# Fitting a nanobody to the exposed strands of a ferredoxin-type protein

How can a binder cover bulky aromatic side chains while also satisfying the acidic groups and backbone polar atoms beside them? That is the problem posed by this site on a bacterial 4Fe-4S ferredoxin-type domain-containing protein.

Target sequence: MSKNGILIDYQYCTGCRSCEVACRNEKKIPKDKWGIKMTEVGPFNVEGDKWEWNFVPVPTQLCDLCEDRLAKGEKAACALHCLGQCMEIGPIEELAKKAAEKGTRVAVFLP

Starting nanobody (VHH) sequence: ELQLVESGGGLVQAGGSLTVSCAASGRTFSILGMAWSRQAPGKERELVAGIWISGNIRYADTVKGRFTISRDNAKNTLYLQMNSLKPEDTAMYYCAARAFGPYDRRRKENYWGQGTQVTVSG

Backbone model:
Amino acid sequence: MSKNGILIDYQYCTGCRSCEVACRNEKKIPKDKWGIKMTEVGPFNVEGDKWEWNFVPVPTQLCDLCEDRLAKGEKAACALHCLGQCMEIGPIEELAKKAAEKGTRVAVFLP
Amino acid sequence: ELQLVESGGGLVQAGGSLTVSCAASGRTFSILGMAWSRQAPGKERELVAGIWISGNIRYADTVKGRFTISRDNAKNTLYLQMNSLKPEDTAMYYCAARAFGPYDRRRKENYWGQGTQVTVSG
């Protein structure tokens, strides 16, 4: 049985923070804590006109990959409410293949 | 489509103050963050201060406590108040924005102004 992870294709992240709220509501997480937390990377100059300037949702130790919802055949709360449709939970081998196909600005987490 | 125009640069004595501003026009509703950067002769462009659409603010360590970034959403104008200016603050100051692009609304792009020169003497 393969282990699950979460893929985050953050090149499409809008920074809306819906993932934080959806996760908090689903898991009854207190308002001063996060199951998934939006982070802001940059801005900083890489080279010429290239800058790092992205939102990156990051699962925390409170993330259980929405195991209860997945057991019911439902999408993870964060993925269901993501405006950029940038999150997917599944077997890490399958997510790794998808990450390779996407090529850039994608992360796979094992929270 | 999204356009950024800086103004307010000039010559100022060390220890003095100056405010630069950046007027945004076009697709301003698509802006996710704005920033000031600067480039001195012979140096790489560096971040001075940034403000995200969330309201979170970041300053370069070299300007913390001396510079204040702010944004007037009604006027779509970004400001940088520079106090206690030093000769090493001399640079071309550029306004930057991170916004959704006009072709693929989900793809984020960076936009730049033409810059305004700030020169600190003494």

All structures and binding outcomes here are computed, and none has been checked by experiment. Numbering is sequential along each chain, not by an antibody scheme, and residues belong to the binder unless marked as the target's.

At the start, framework residues S37, L47 and W112 rest against target W51. CDR1 meets target W53 and F55, CDR2 lies across target E40 to P43, and CDR3 reaches target Y10 to T14. Each mutant is built on, and compared with, the best design so far, called the reference.

## K108M

May I ask whether K108M is bad news for binding?

Prediction: Yes, it is bad news. In CDR3, K108 hydrogen-bonds to target N54 and the backbone of target Y10 and C13. Methionine has similar reach but no side-chain donor, which may be why the mutant cannot be placed reliably.

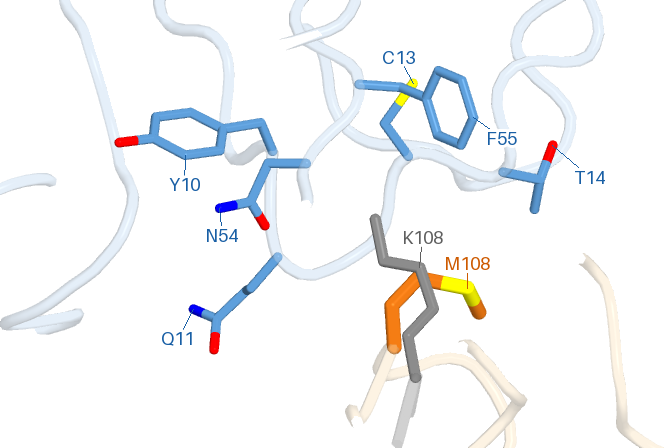
K108M is shown with the old side chain gray, the new one orange, and target residues, including Y10, C13 and N54, blue. Throughout, dashed lines are the polar contacts of just the one model drawn; some don't hold up in repeat predictions, and the text doesn't count them.

## W52R/R107Y

What would you expect if W52R/R107Y were applied to the binder?

Prediction: Expect much weaker binding. W52 in CDR2 spreads over target E40, G42, P43 and W53 to F55, whereas R107 in CDR3 only grazes target Q11 and Y12. No dependable complex emerges. Losing the broad ring is the likelier cause, though neither replacement is isolated.

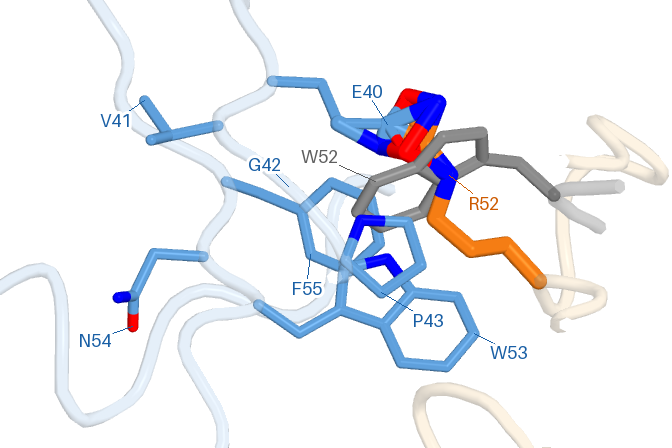
W52R is shown among target E40 to P43 and W53 to F55.

## R98G/K108M

Rank R98G/K108M against the reference: which binds more strongly?

Prediction: The reference, by far. R98 in CDR3 lies against target W53 and hydrogen-bonds to that residue's backbone and to target N54. The mutant has no settled position and fares worse than K108M alone, suggesting that removing the arginine adds its own cost.

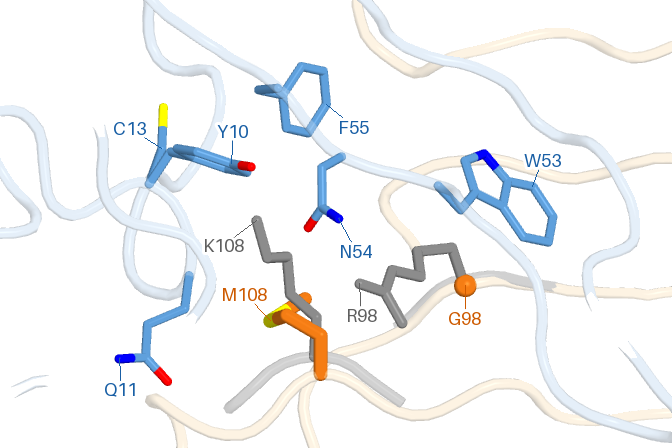
R98G/K108M is laid onto the reference pose near target Y10, C13, W53 and N54.

## W52S/A97V/N110F

Could W52S/A97V/N110F cost the binder some of its grip?

Prediction: No, the grip stays about as before, and the reference is retained. S52 covers less than tryptophan but still touches target W53 and hydrogen-bonds to target E40. In CDR3, V97 loses a marginal contact, while F110 packs against target W51 and W53, which asparagine only brushed. N56, A96 and R98 each give up some contact. The new ring may offset the lost one.

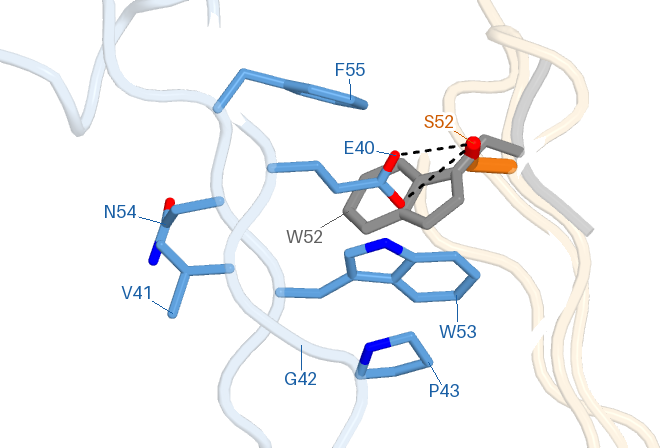
W52S is shown with target residues including E40 and W53.

## G33R

Could you advise me whether G33R weakens or strengthens the grip?

Prediction: It weakens it greatly. G33 in CDR1 just meets target W53, and with arginine no trustworthy arrangement is found. There is probably too little room for a long, charged side chain.

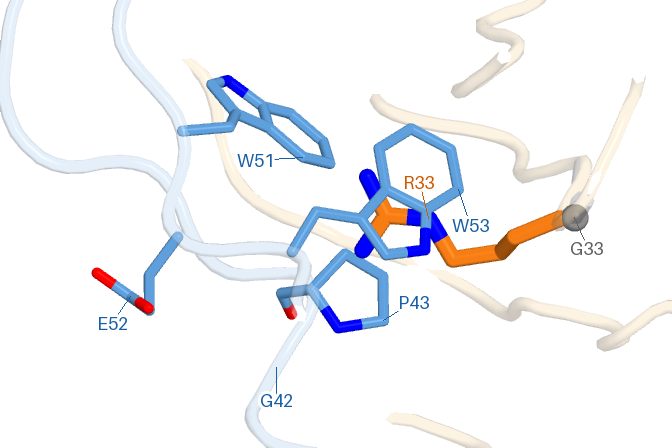
G33R is laid onto the reference pose near target P43, W51 and W53.

## W52F/N110H

Is binding lower or higher after W52F/N110H?

Prediction: Much lower. Phenylalanine shrinks the broad W52 ring and removes its NH donor, while histidine alters a light contact with target D49, W51 and W53. The resulting complex is too uncertain to apportion blame, but keeping position 52 aromatic is not sufficient here.

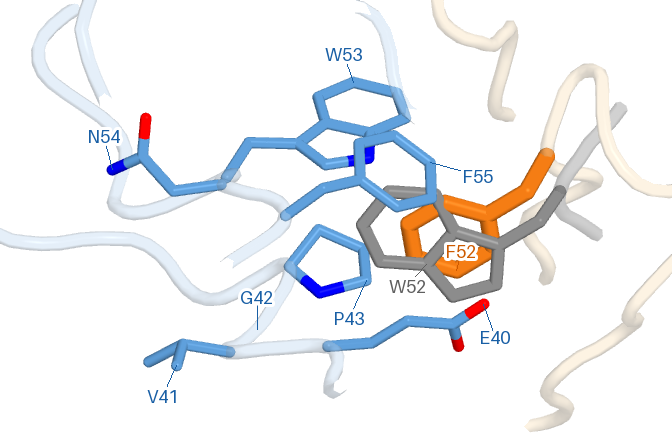
W52F is shown among target E40 to P43 and W53 to F55.

## N56E

May I ask whether N56E is bad news for binding?

Prediction: Yes, it is. N56 in CDR2 touches and hydrogen-bonds to target E40. Glutamate would swap a donor for a like charge beside that acid, a plausible reason why the mutant finds no clear placement.

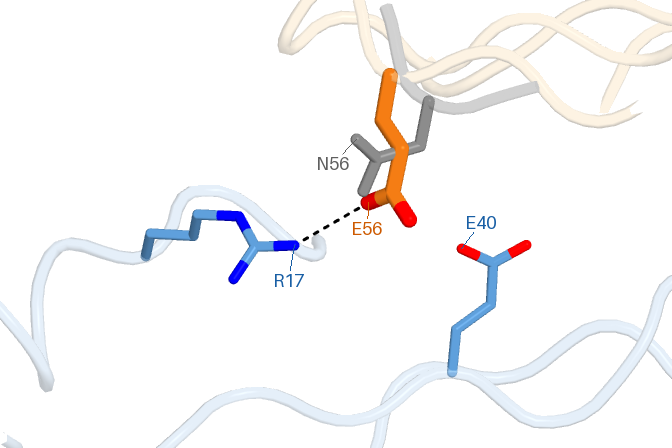
N56E is shown with target R17 and E40.

## F29S/F100Y

What would you expect from F29S/F100Y against this target?

Prediction: Expect stronger binding, probably, and this mutant becomes the reference. Position 29 in CDR1 has no steady target contact before or after. In CDR3, Y100 touches target T14 more lightly than phenylalanine did, while elsewhere W52 gains packing against target V41. These small shifts do not clearly explain the gain.

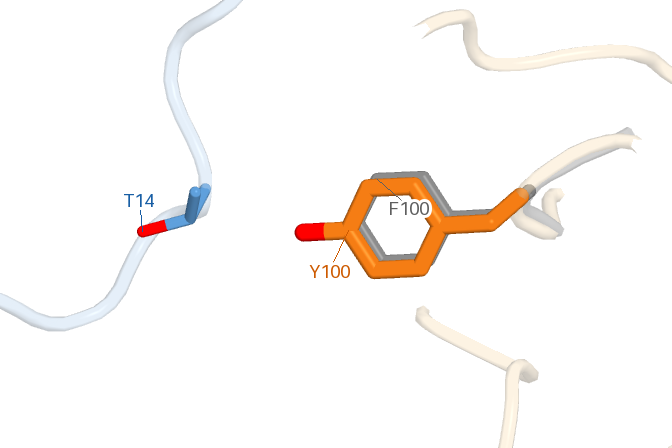
F100Y is shown beside target T14.

## N110D

Rank N110D against the reference: which binds more strongly?

Prediction: The reference, by a wide margin. N110 skims target W51 and W53, whereas aspartate skims target D49 and W51. R98 and K108 gain contacts, but L32 loses target F55, and W52 loses target E40 and V41. An acid near target D49 may shift the binder unfavorably, at least in this sequence background.

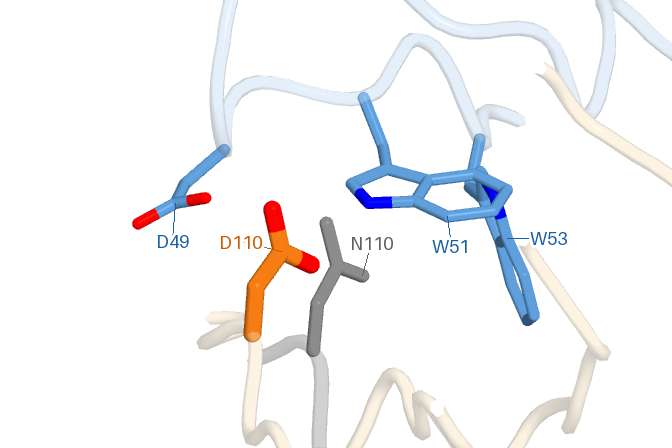
N110D is shown with target D49, W51 and W53.

## A35W/R58L/K108Y

Could A35W/R58L/K108Y cost the binder some grip?

Prediction: Yes, the grip loosens sharply. A35 in CDR1 sits against target W53. R58 in CDR2 touches target F44 and hydrogen-bonds to the backbone of target P43, as K108 does to that of target Q11 and C13. No credible complex remains, perhaps through both crowding and lost backbone bonds.

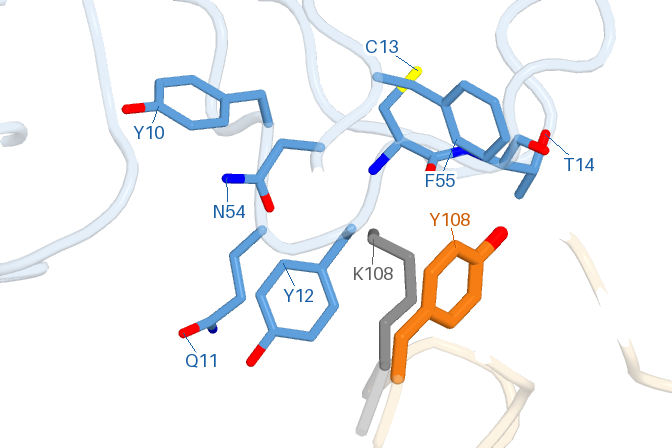
K108Y is laid onto the reference pose near target Q11, C13 and N54.

## A35V

Could you tell me whether A35V weakens or strengthens the grip?

Prediction: It weakens it severely. Alanine's methyl group fits against target W53, and with valine the binder has no reliable position. Even a modest branched side chain appears too bulky here.

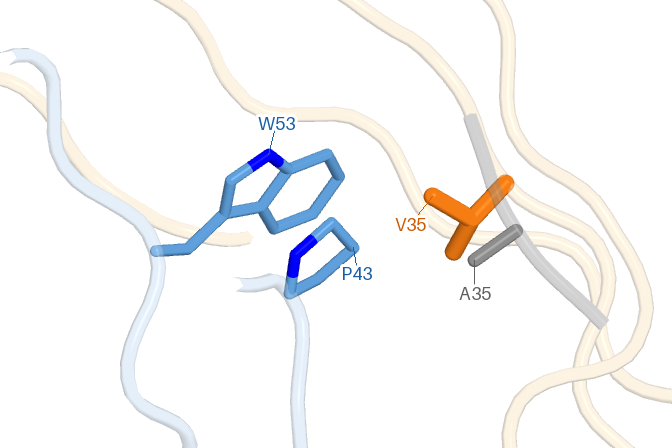
A35V is shown with target P43 and W53.

## R58P/R98Q/N110R

Is binding lower or higher after R58P/R98Q/N110R?

Prediction: Far lower. The arginines that hydrogen-bond to the backbone of target P43 and W53 are both removed, and the modelled placement becomes uncertain. Proline cannot donate and glutamine is shorter. A new arginine at 110, formerly a glancing contact, apparently cannot compensate.

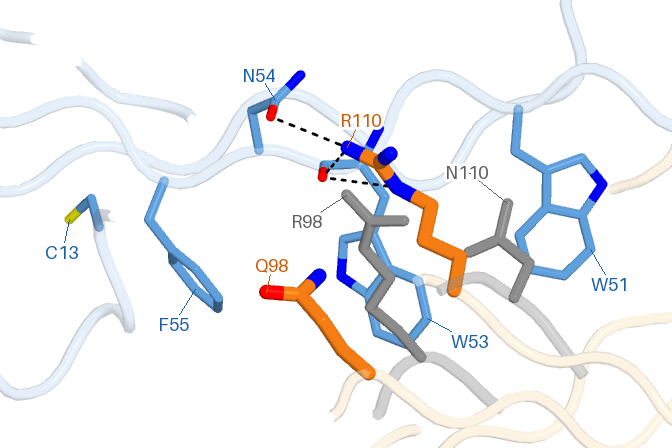
R98Q/N110R is shown with target residues including W51, W53 and N54.

## L32Y/G101S/N110D

If you don't mind my asking, is L32Y/G101S/N110D bad news for binding?

Prediction: No, it is good news, and all three replacements enter the reference. Y32 in CDR1 keeps leucine's contact with target F55, position 101 in CDR3 still makes no steady contact, and D110 just grazes target W51. Y100 gains target F55 and R106 gains target G84, while A96 loses target W53 and R98 its bond to target N54.

Since N110D alone does badly, one or both companions seem to outweigh or remove its cost. Aromatic packing around target F55 is one possible explanation.

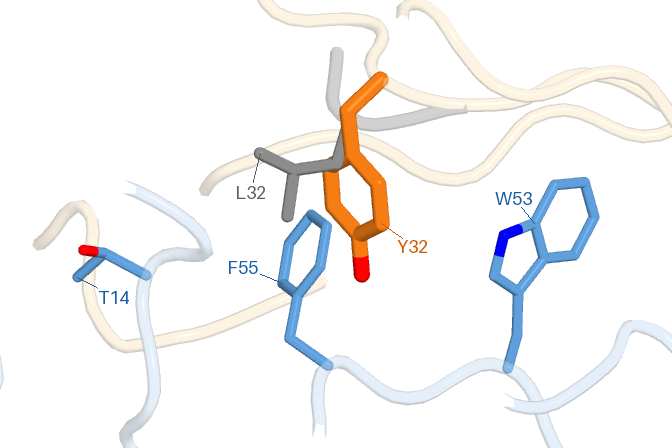
L32Y is shown with target T14, W53 and F55.

## I53R

What would you expect if I53R were applied to the binder?

Prediction: Expect stronger binding, probably, and I53R is carried forward. Neither side chain at this CDR2 position steadily touches the target, so direct contacts do not explain the result. An effect on loop shape or surface charge is conceivable.

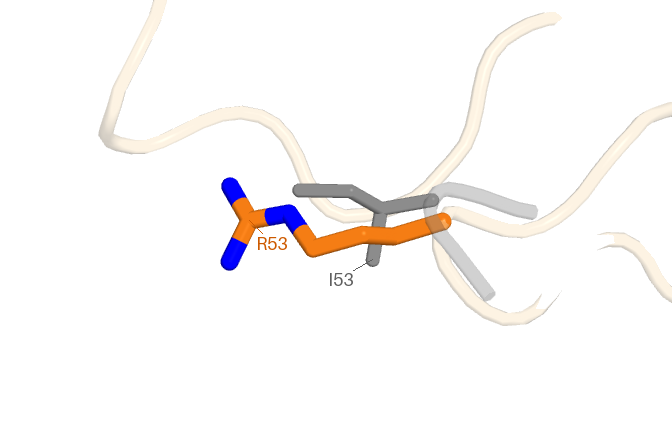
I53R is shown with no target residue close enough to draw.

## W52N

Rank W52N against the reference: which binds more strongly?

Prediction: The reference, by a long way. W52 now covers target E40 to G42 and W53 to F55, and hydrogen-bonds to the backbone of target G42. Asparagine yields no convincing complex, probably because it leaves this surface uncovered. The tolerated serine came with other replacements that may have compensated.

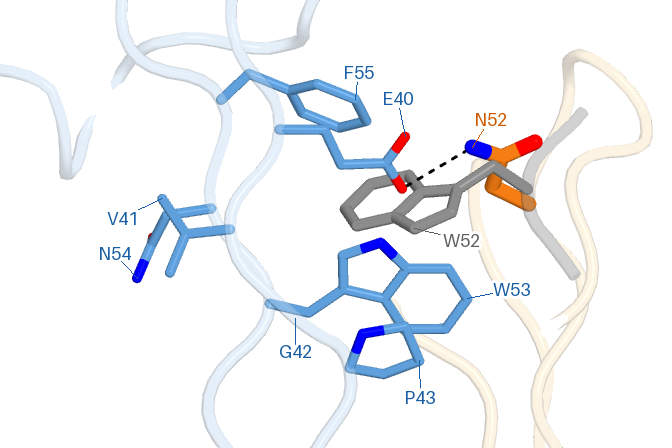
W52N is shown among target E40 to P43 and W53 to F55.

## G33V

Could G33V cost the binder some of its hold?

Prediction: Yes, the hold loosens greatly. Glycine lies just against target W53, and valine, like arginine, leaves the binder's position unresolved. That both a hydrophobic and a charged residue fail points to limited space or a need for glycine's backbone flexibility.

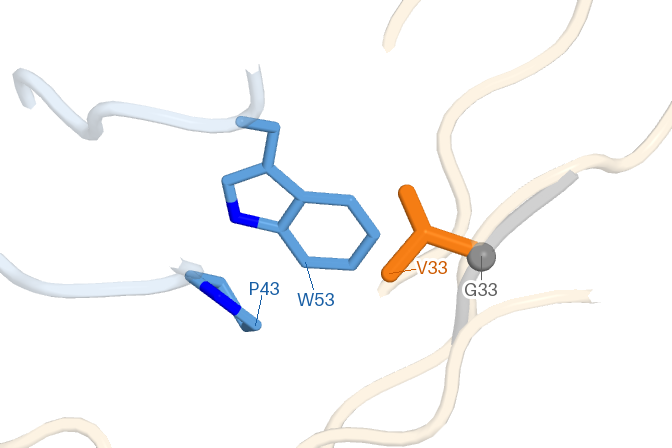
G33V is laid onto the reference pose beside target P43 and W53.

## A35V/G50Y

Could you advise me whether A35V/G50Y weakens or strengthens the grip?

Prediction: It weakens it greatly. A35 now nestles against target W51 and W53, and G50 in CDR2 brushes target P43. The mutant cannot be seated with confidence. A35V is already very damaging alone in an earlier background, so the tyrosine's effect is unclear.

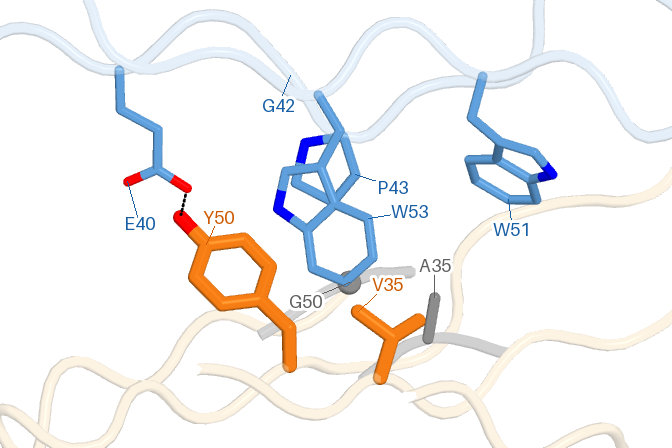
A35V/G50Y is shown with target residues including P43, W51 and W53.

## R58K/Y100R/R106L

Is binding lower or higher after R58K/Y100R/R106L?

Prediction: Much lower. R58 and the CDR3 residues Y100 and R106 each combine packing with a hydrogen bond to the backbone, at target P43, T14 and G84 respectively. No well-defined complex survives. Disturbing these anchors together probably explains the loss, but their shares are unknown.

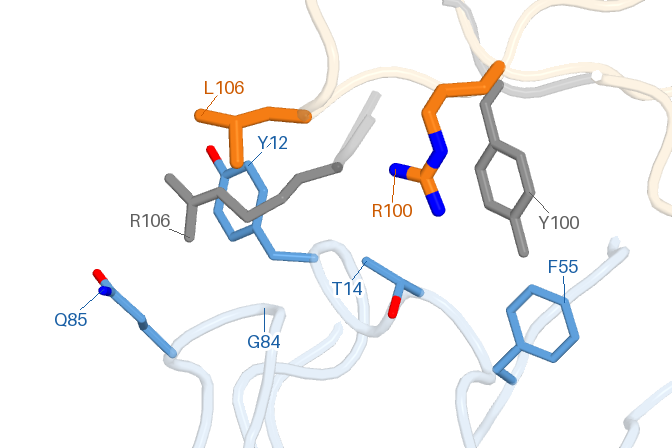
Y100R/R106L is laid onto the reference pose near target Y12, T14, F55 and G84.

## M34V

May I ask whether M34V is bad news for binding?

Prediction: Yes, very bad news. M34 in CDR1 hardly touches target W53, yet valine leaves no dependable placement. So slight a contact does not explain this. Methionine may instead support the fold that positions G33 and A35.

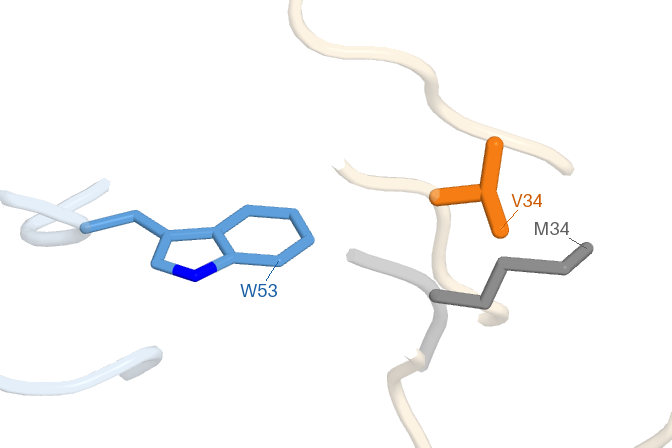
M34V is shown beside target W53.

## The resulting design and what the target wants

The best design carries F29S/L32Y/I53R/F100Y/G101S/N110D. It is predicted to bind far better than the start, with a confidently modelled interface.

Final sequence: ELQLVESGGGLVQAGGSLTVSCAASGRTSSIYGMAWSRQAPGKERELVAGIWRSGNIRYADTVKGRFTISRDNAKNTLYLQMNSLKPEDTAMYYCAARAYSPYDRRRKEDYWGQGTQVTVSG

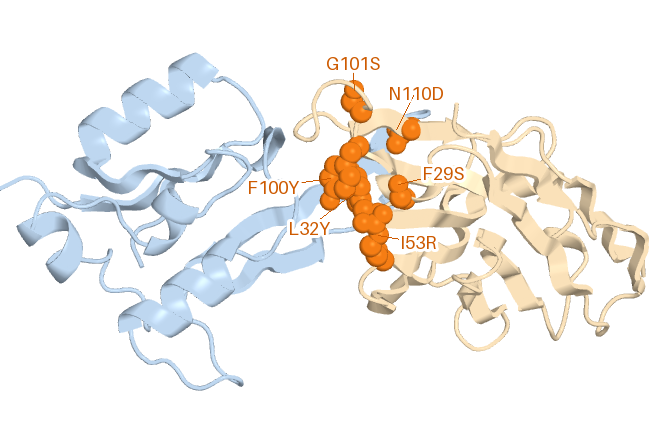
The whole final complex is shown with the target pale blue, the binder pale orange, and side chains that differ from the start as orange spheres.

The predictions favor broad cover over the target's strands. Tryptophan at 52 spans them, tyrosines at 32 and 100 meet target F55, and the unvaried framework residues S37, L47 and W112 surround target W51. The tyrosines arrive with other replacements, so neither earns sole credit. Arginine at 53 is favored on its own, despite lacking steady contact.

They also favor hydrogen-bond donors around that core: long, basic side chains at R58, R98, R106 and K108 to reach the target's backbone, and neutral donors at S54 and N56 for target E40. Among these, single replacements support K108 and N56 most directly.

The predictions argue against enlarging G33 or A35 beside target W53, putting valine at 34, placing an acid at 56, or shrinking W52 without compensation. Aspartate at 110 is disfavored alone and appears in an improved design only alongside L32Y/G101S.